Learning from edits to a minibinder against a DUF4258 domain

The target is a DUF4258 domain-containing protein from Candidatus Giovannonibacteria.

Target sequence: MDYELTRHAKERMTERRISEKLLESAILHPNKLLYDEKDKIMFKKLYAGDKRLLIVVAERAKNNLKIITIIDTSKPEEYL

Starting design, a minibinder of 83 residues: QRRRRRRRRRRAAILVLLIFLQFRRARRRGRGTITEANRKYRPELRRFSPSVAIELLESYARTIGDEAVRRFARAFAAALRAQ

The predicted pose of the binder on its target:
């Protein structure tokens, strides 16, 4: 079992220059982990000296975690 | 080697996250039993080190900060130790 990225999530990572290493860090060692009633998960990870926040939006697939999109913000205090 | 160990830990982490999603789903329906989760996911977890699975259960439960999730994680970890 592993995670998989949608095409949209891959495009967003390229656009925002988010490495797969940082993505894995957010999944494995999030600063905050939220989930809602529709089985969507949000991993929130501070990086760049806590100046930036990566939000990884995922959902459950059958036997894997599916990464739907990422959000990258310079205002972590507004979203953490 | 080191690459294989990272992959194995990543796979275990994703399995633990799927277990928490199942627990939350069952809880919303008024069912959330440790027995149901243990039966469904225990065979998959046996393919990993129990100590890694226990570590991940406890780490994610702390990050979530929900008392019911913490209680579930501790009960599930205890079931893994009893094997």
């Amino acid at each position: 079992m592993d995670y998989e990225l949608t095409r949209h999530a891959k495009e967003r990572m390229t656009e925002r220059r988010i490495s797969e290493k940082l993505l894995e860090s957010a999944i494995l060692h999030p600063n905050k982990l939220l989930y809602d009633e529709k089985d969507k998960i949000m991993f929130k990870k501070l990086y760049a000296g806590d100046k930036r926040l990566l939000i990884v939006v995922a959902e459950r697939a059958k036997n894997n975690l599916k990464i739907i999109t990422i959000i990258d913000t310079s205002k972590p205090e507004e979203y953490l | 080697q080191r690459r294989r160990r990272r992959r194995r830990r990543r796979r275990a982490a994703i399995l633990v996250l799927l277990i928490f999603l199942q627990f939350r789903r069952a809880r919303r329906r008024g069912r959330g039993t440790i027995t149901e989760a243990n039966r469904k996911y225990r065979p998959e977890l046996r393919r990993f080190s129990p100590s890694v699975a226990i570590e991940l259960l406890e780490s994610y439960a702390r990050t979530i900060g929900d008392e019911a999730v913490r209680r579930f994680a501790r009960a599930f970890a205890a079931a893994l130790r009893a094997q």

The structures and the changes in binding described here are all computed, the latter from how a structure prediction model rates each variant's interface, and none has been measured.

The first candidate carries tryptophan in place of Ile14, in the binder's first helix. Set against the reference, which at this point is the starting design, it shows a large predicted loss. In the reference, Ile14 lies against the target's Asp2, Tyr3 and Leu65, a mostly nonpolar spot with one acid at its edge. The model gives no trustworthy placement for Trp14, so its contacts cannot be read. A likely reason is size: the indole is much bulkier than the isoleucine side chain it replaces. The reference stays as it is.

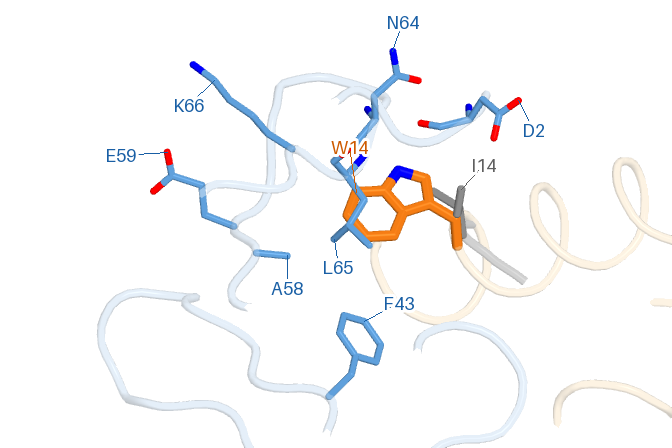
Close-up of tryptophan in place of Ile14, laid onto the earlier design's pose, with the old side chain gray, the new one orange and target residues including Asp2, Asn64 and Leu65 blue. Here and below, any dashes link polar atoms that lie close in one sampled model; a bond that most other predictions lack is treated as absent in the text.

The next candidate has leucine in place of Lys40, in the second helix. It ranks lower than the reference in the predictions, so the edit is dropped. Lys40 has no steady contact with the target, and the position of Leu40 is not predicted with confidence. The edit swaps a charged side chain for a nonpolar one, but the contacts do not explain why that should cost predicted binding.

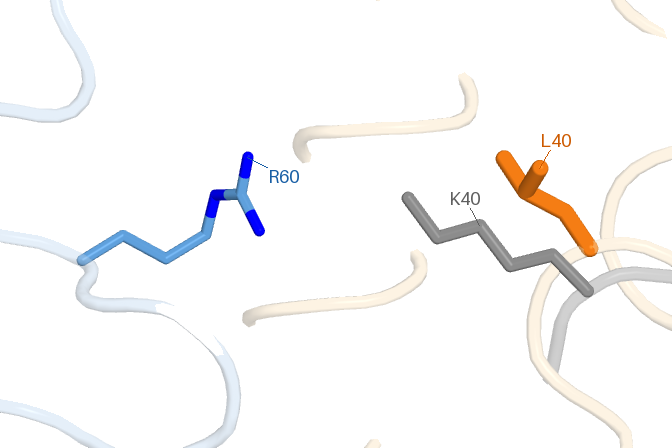
Close-up of leucine in place of Lys40, with the target's Arg60.

Now lysine takes the place of Leu21, in the first helix. This edit is predicted to be deleterious, and the reference keeps its leucine. Leu21 rests against the target's Tyr35, Asp39, Ile41 and Arg60. The model does not settle on a position for Lys21. Lysine could in principle pair with Asp39, but it also brings a positive charge close to Arg60 and gives up a nonpolar side chain beside Ile41, which probably outweighs that.

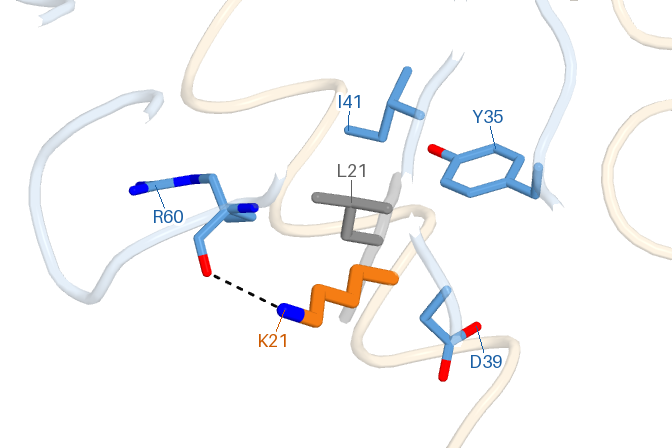
Close-up of lysine in place of Leu21, with the target's Tyr35, Asp39, Ile41 and Arg60.

Another candidate places tyrosine where Arg24 was, one turn further along the same helix. It underperforms the reference in silico, and the arginine is kept. Arg24 lies along the target's Tyr35, and its side chain hydrogen-bonds to the backbone of Asp36. The pose of Tyr24 is uncertain. Tyrosine could still stack on an aromatic neighbor, but it has no positive charge to offer a stretch of target that holds Asp36, Glu37 and Asp39, and this may account for the loss.

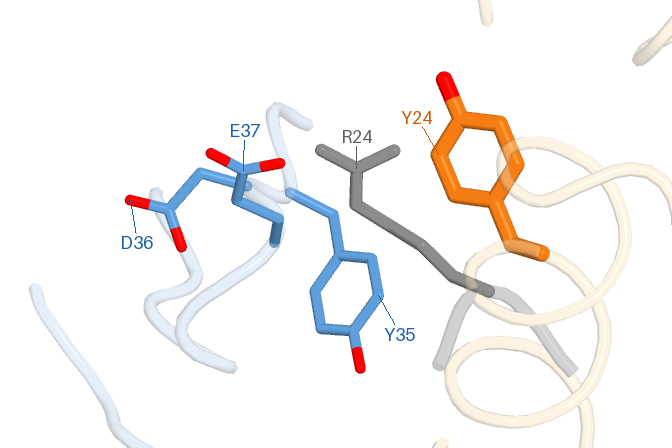
Close-up of tyrosine in place of Arg24, with the target's Tyr35, Asp36 and Glu37.

Two edits come together in the next candidate: phenylalanine in place of Leu18, in the first helix, and alanine in place of Thr63, in the third. The pair brings a large predicted gain, and both edits are carried forward in a new reference. Leu18 had lain against the target's Arg60, Asn63 and Asn64; Phe18 reaches Met1, Arg60, Asn64 and Leu65. Thr63 only grazed the strand from Pro30 to Leu33, whereas Ala63 sits firmly against Pro30 and Lys32, and its backbone hydrogen-bonds with that of Leu33. Nearby, Ala13 now meets Leu28, and Leu17 meets Leu33 and Leu65. The larger aromatic ring plausibly covers more nonpolar surface, but the gain cannot be divided between the two edits.

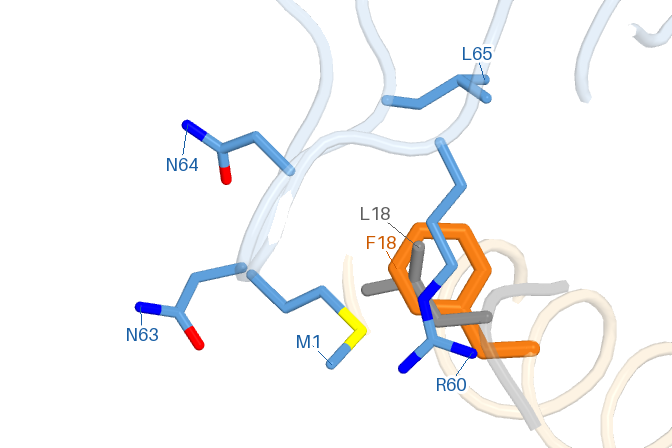
Close-up of phenylalanine in place of Leu18, with the target's Met1, Arg60, Asn63, Asn64 and Leu65.

The following candidate joins lysine in place of Arg6, near the start of the first helix, to glutamate in place of Ala63. The predicted loss is large, and neither edit is kept. Arg6 makes only light contact with the target's Glu24, and lysine would keep its positive charge. Ala63 is the closer neighbor, held against Pro30 and Lys32. Neither new side chain is placed reliably. Glu63 might have paired with Lys32, so charge alone does not predict this result; glutamate's greater size at a close-fitting position is one possible cause, though the pair leaves the blame unassigned.

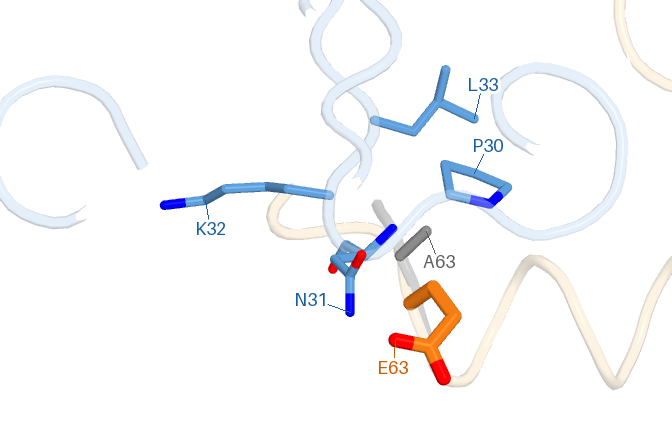
Close-up of glutamate in place of Ala63, with the target's Pro30, Asn31, Lys32 and Leu33.

Next, proline replaces Arg6 and phenylalanine replaces Leu21, both in the first helix. Together they are predicted to impair binding severely, and the reference does not change. Phe21 actually touches more than Leu21 does in this reference, meeting the target's Tyr35, Ile41 and Arg60 rather than Tyr35 alone. Elsewhere, however, Ala13 loses Leu28, Leu17 loses Leu65 and Phe18 loses Asn64. Proline fits poorly within a helix, which may have shifted its neighbors, but the larger ring at 21 could also be at fault.

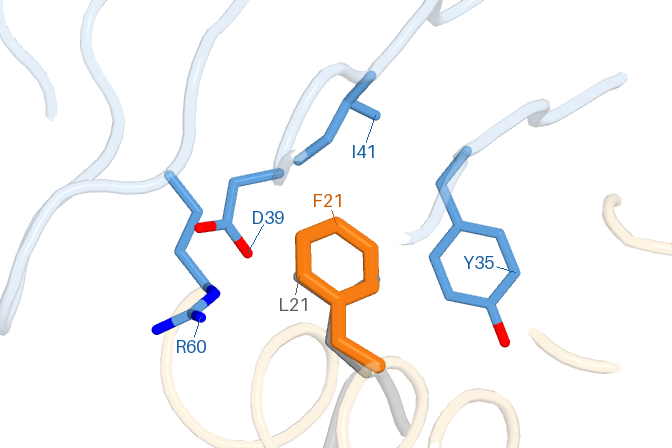
Close-up of phenylalanine in place of Leu21, with the target's Tyr35, Asp39, Ile41 and Arg60.

A single edit follows: phenylalanine in place of Leu56, in the third helix. This candidate outperforms the reference in silico and becomes the new one. Leu56 had made only slight contact with the target's Leu28, while Phe56 lies against both Leu28 and His29. Leu21 also regains Asp39, and the side chain of Arg24 hydrogen-bonds to the backbone of Tyr35. The probable reason is reach, since the bigger aromatic side chain can cover a nonpolar leucine and an aromatic histidine that leucine largely missed.

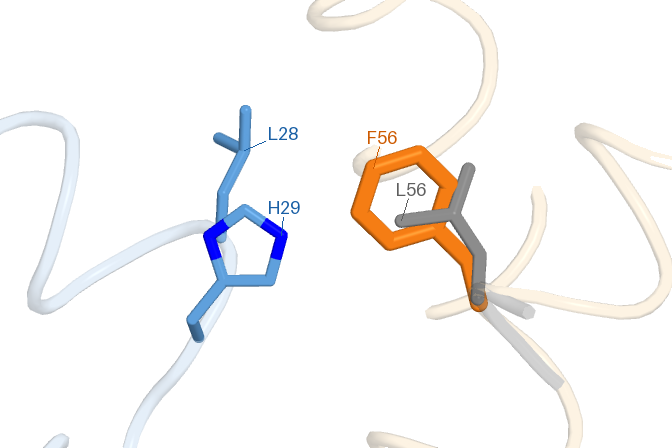
Close-up of phenylalanine in place of Leu56, with the target's Leu28 and His29.

Valine in place of Phe18 and tryptophan in place of Ala63 make up the next candidate. It ranks far lower in the predictions, and the reference stands. Phe18 touches the target's Met1, Arg60, Asn63, Asn64 and Leu65, while Ala63 sits against Pro30 and Lys32. No dependable pose exists for either replacement. One edit removes bulk where the reference has a large ring, and the other adds bulk where it has a tiny side chain. Either could be harmful, and the pair does not show which matters more.

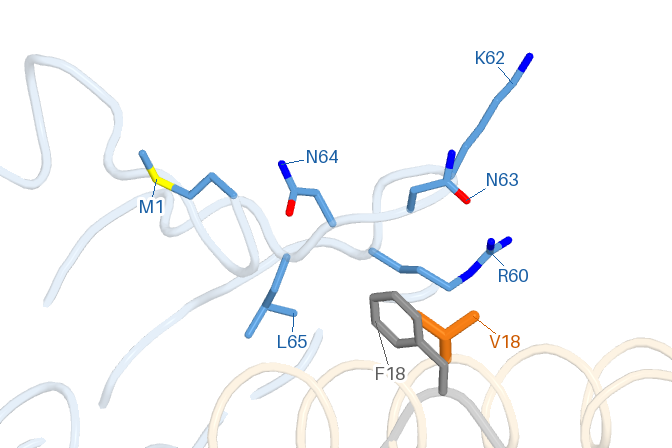
Close-up of valine in place of Phe18, with target residues including Met1, Arg60, Asn64 and Leu65.

The next pair falls entirely in the first helix: methionine in place of Arg11 and proline in place of Phe18. A large loss is predicted, and both edits are discarded. Arg11 only brushes the target's Met1, whereas Phe18 has the broad set of contacts just described. The model is unsure of both new side chains. Proline is the likelier culprit, because it tends to break helices and also removes the aromatic ring, but the edits were not separated.

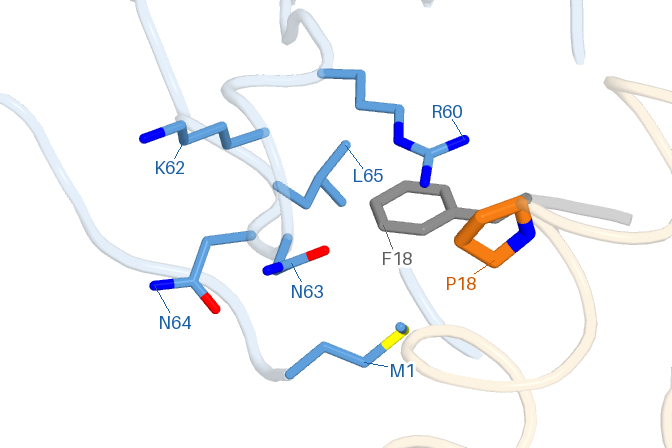
Close-up of proline in place of Phe18, laid onto the earlier design's pose, with target residues including Met1, Arg60, Asn64 and Leu65.

Now valine stands in place of Ile64, in the third helix. The edit is predicted to be deleterious, and isoleucine remains in the reference. Val64 still lies against the target's Leu33 and Tyr35, as Ile64 does. Arg11 even gains a salt bridge with Asp2. Against that, Phe18 loses Asn63, Arg24 loses its hydrogen bond to the backbone of Tyr35, and Arg28 loses Glu37. Valine is one carbon smaller, so it may fill the space a little less well.

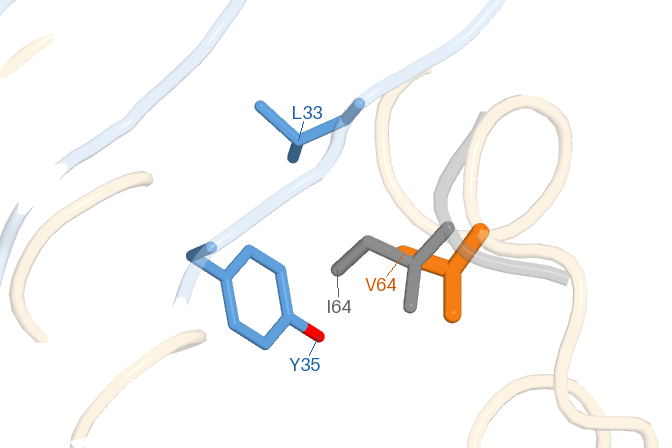
Close-up of valine in place of Ile64, with the target's Leu33 and Tyr35.

The same position is then cut back further, with alanine in place of Ile64. This time the predicted loss is large, and the reference is again unchanged. Ala64 merely grazes Leu33 and no longer meets Tyr35. Other contacts go too: Arg6 loses its salt bridge with Glu24, Ala13 loses Leu28, and Leu17 loses Leu65. The result fits a simple reading in which a shorter nonpolar side chain leaves more of the target's Leu33 and Tyr35 uncovered.

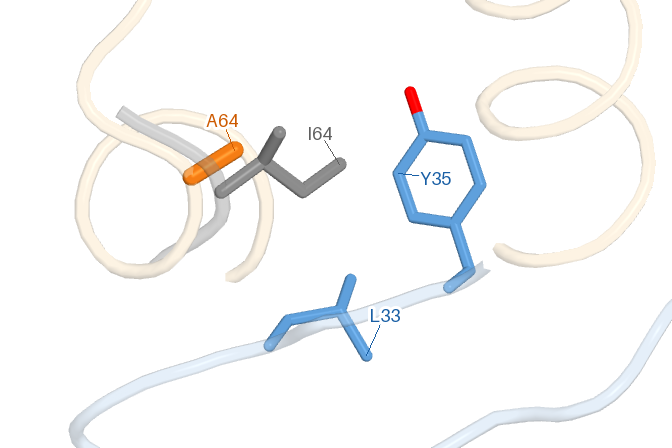
Close-up of alanine in place of Ile64, with the target's Leu33 and Tyr35.

Methionine in place of Gln1, in the loop at the binder's start, comes next, together with leucine in place of Phe56. The candidate ranks below the reference in silico, so Phe56 stays. Neither Gln1 nor Met1 of the binder has a steady contact with the target. Phe56 lies against Leu28 and His29, and Leu56 holds neither. The loss of that aromatic surface is a reasonable explanation, and it mirrors the predicted gain when phenylalanine was introduced here alone.

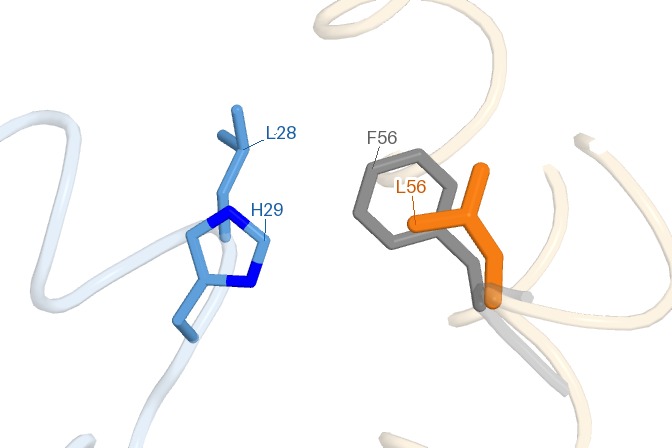
Close-up of leucine in place of Phe56, with the target's Leu28 and His29.

Two neighbors in the third helix change at once: leucine in place of Ala63 and tyrosine in place of Ile64. Predicted binding drops sharply, and the reference is retained. Leu63 touches the target's Pro30 and Leu33 but loses Lys32, along with the backbone hydrogen bond to Leu33. Tyr64 keeps Leu33 and loses Tyr35. Both side chains are larger than those they replace, so crowding is a plausible cause, though the share of each edit is unknown.

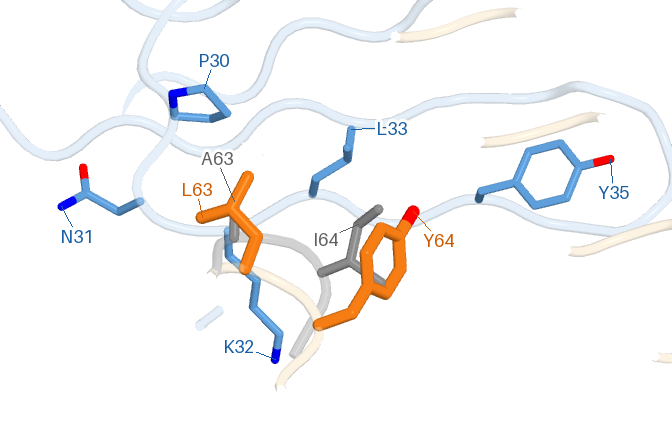
Close-up of leucine in place of Ala63 and tyrosine in place of Ile64, with the target's Pro30, Asn31, Lys32, Leu33 and Tyr35.

Leucine in place of Phe18 and threonine in place of Ile64 form the following candidate. It too shows a large predicted loss, and neither edit enters the reference. Both positions have established contacts, Phe18 around Met1 and Leu65 and Ile64 on Leu33 and Tyr35, but the replacements have no reliable pose. Threonine is smaller and more polar than isoleucine, which suits a nonpolar contact less well. Leucine at 18 may add to the damage, but this pair cannot show it.

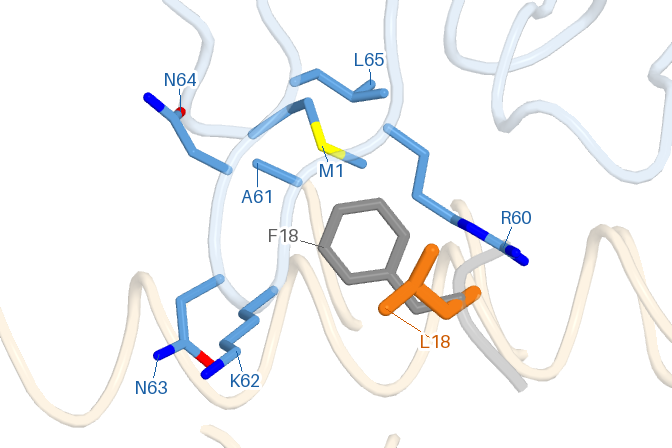
Close-up of leucine in place of Phe18, with target residues including Met1, Arg60, Asn64 and Leu65.

Another candidate combines glutamine in place of Arg11 with methionine in place of Val69, in the fourth helix. The pair is predicted to be neutral, and the reference is left as it was. Gln11 grazes the target's Met1 just as Arg11 does, and Met69 brushes Tyr35 much as Val69 does. Leu17 loses Leu33, with no clear effect on the ranking. Side chains that touch the target so lightly probably contribute little, although two small opposing effects could also cancel.

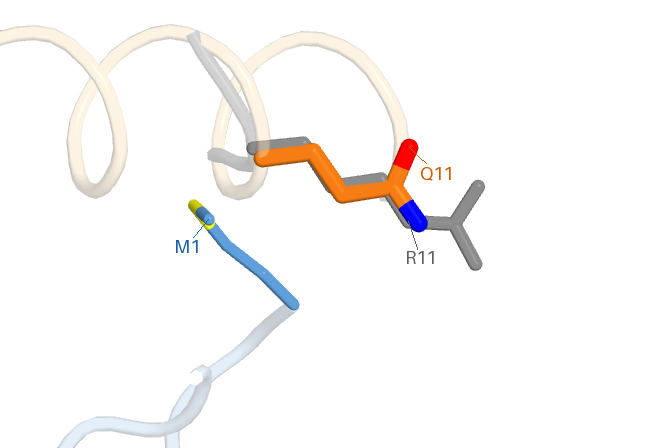
Close-up of glutamine in place of Arg11, with the target's Met1.

The best design overall is therefore the reference that holds Phe18, Phe56 and Ala63, and its predicted gain over the starting design is large.

Best design: QRRRRRRRRRRAAILVLFIFLQFRRARRRGRGTITEANRKYRPELRRFSPSVAIEFLESYARAIGDEAVRRFARAFAAALRAQ

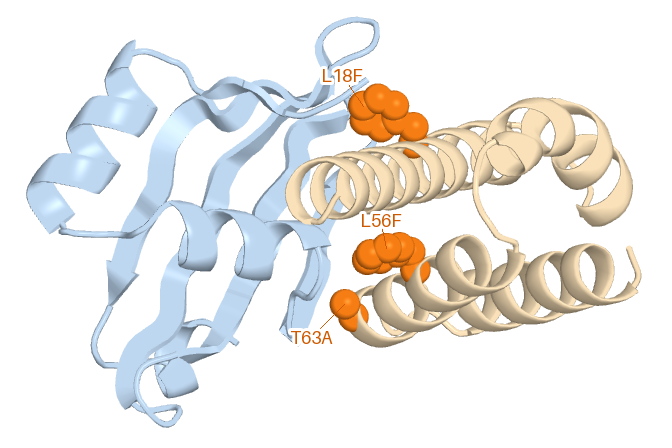
The whole final complex, with the target pale blue, the binder pale orange, and the side chains that differ from the start shown as orange spheres.

What the predictions favor on this target is a mostly nonpolar contact surface on the binder's first and third helices, with positive charge placed beside the target's acids. Position 64 gives the clearest lesson. Isoleucine there covers the target's Leu33 and Tyr35, and trimming it to valine and then alanine brings a growing predicted loss. Position 56 favors phenylalanine, which reaches Leu28 and His29; leucine does less well both before that edit and when it is restored.

Position 18 appears to want a large aromatic side chain near Met1 and Leu65, and position 63 a very small one close to Pro30 and Lys32. Both lessons are less certain, since every edit at these two positions came with another. Position 21 favors leucine: lysine alone is predicted to do worse, while phenylalanine was tried only alongside a proline. At position 14, isoleucine is preferred to tryptophan, the only alternative tried.

Arg24 is worth keeping for its hydrogen bond to the target's backbone near Tyr35 and Asp36. Arg10, which forms salt bridges with Asp2 and Glu24, and Tyr60, whose side chain hydrogen-bonds to the backbone of Ile27, look useful in the final model, but neither was varied.

The things to avoid are shrinking the nonpolar side chain at 64, adding bulk at 63 and placing proline within the first helix, the last two with the doubt that paired edits leave. Light contacts, as at 11 and 69, seem to leave more freedom. Even so, the predicted loss at Lys40, which has no steady contact at all, is a reminder that contacts do not explain everything.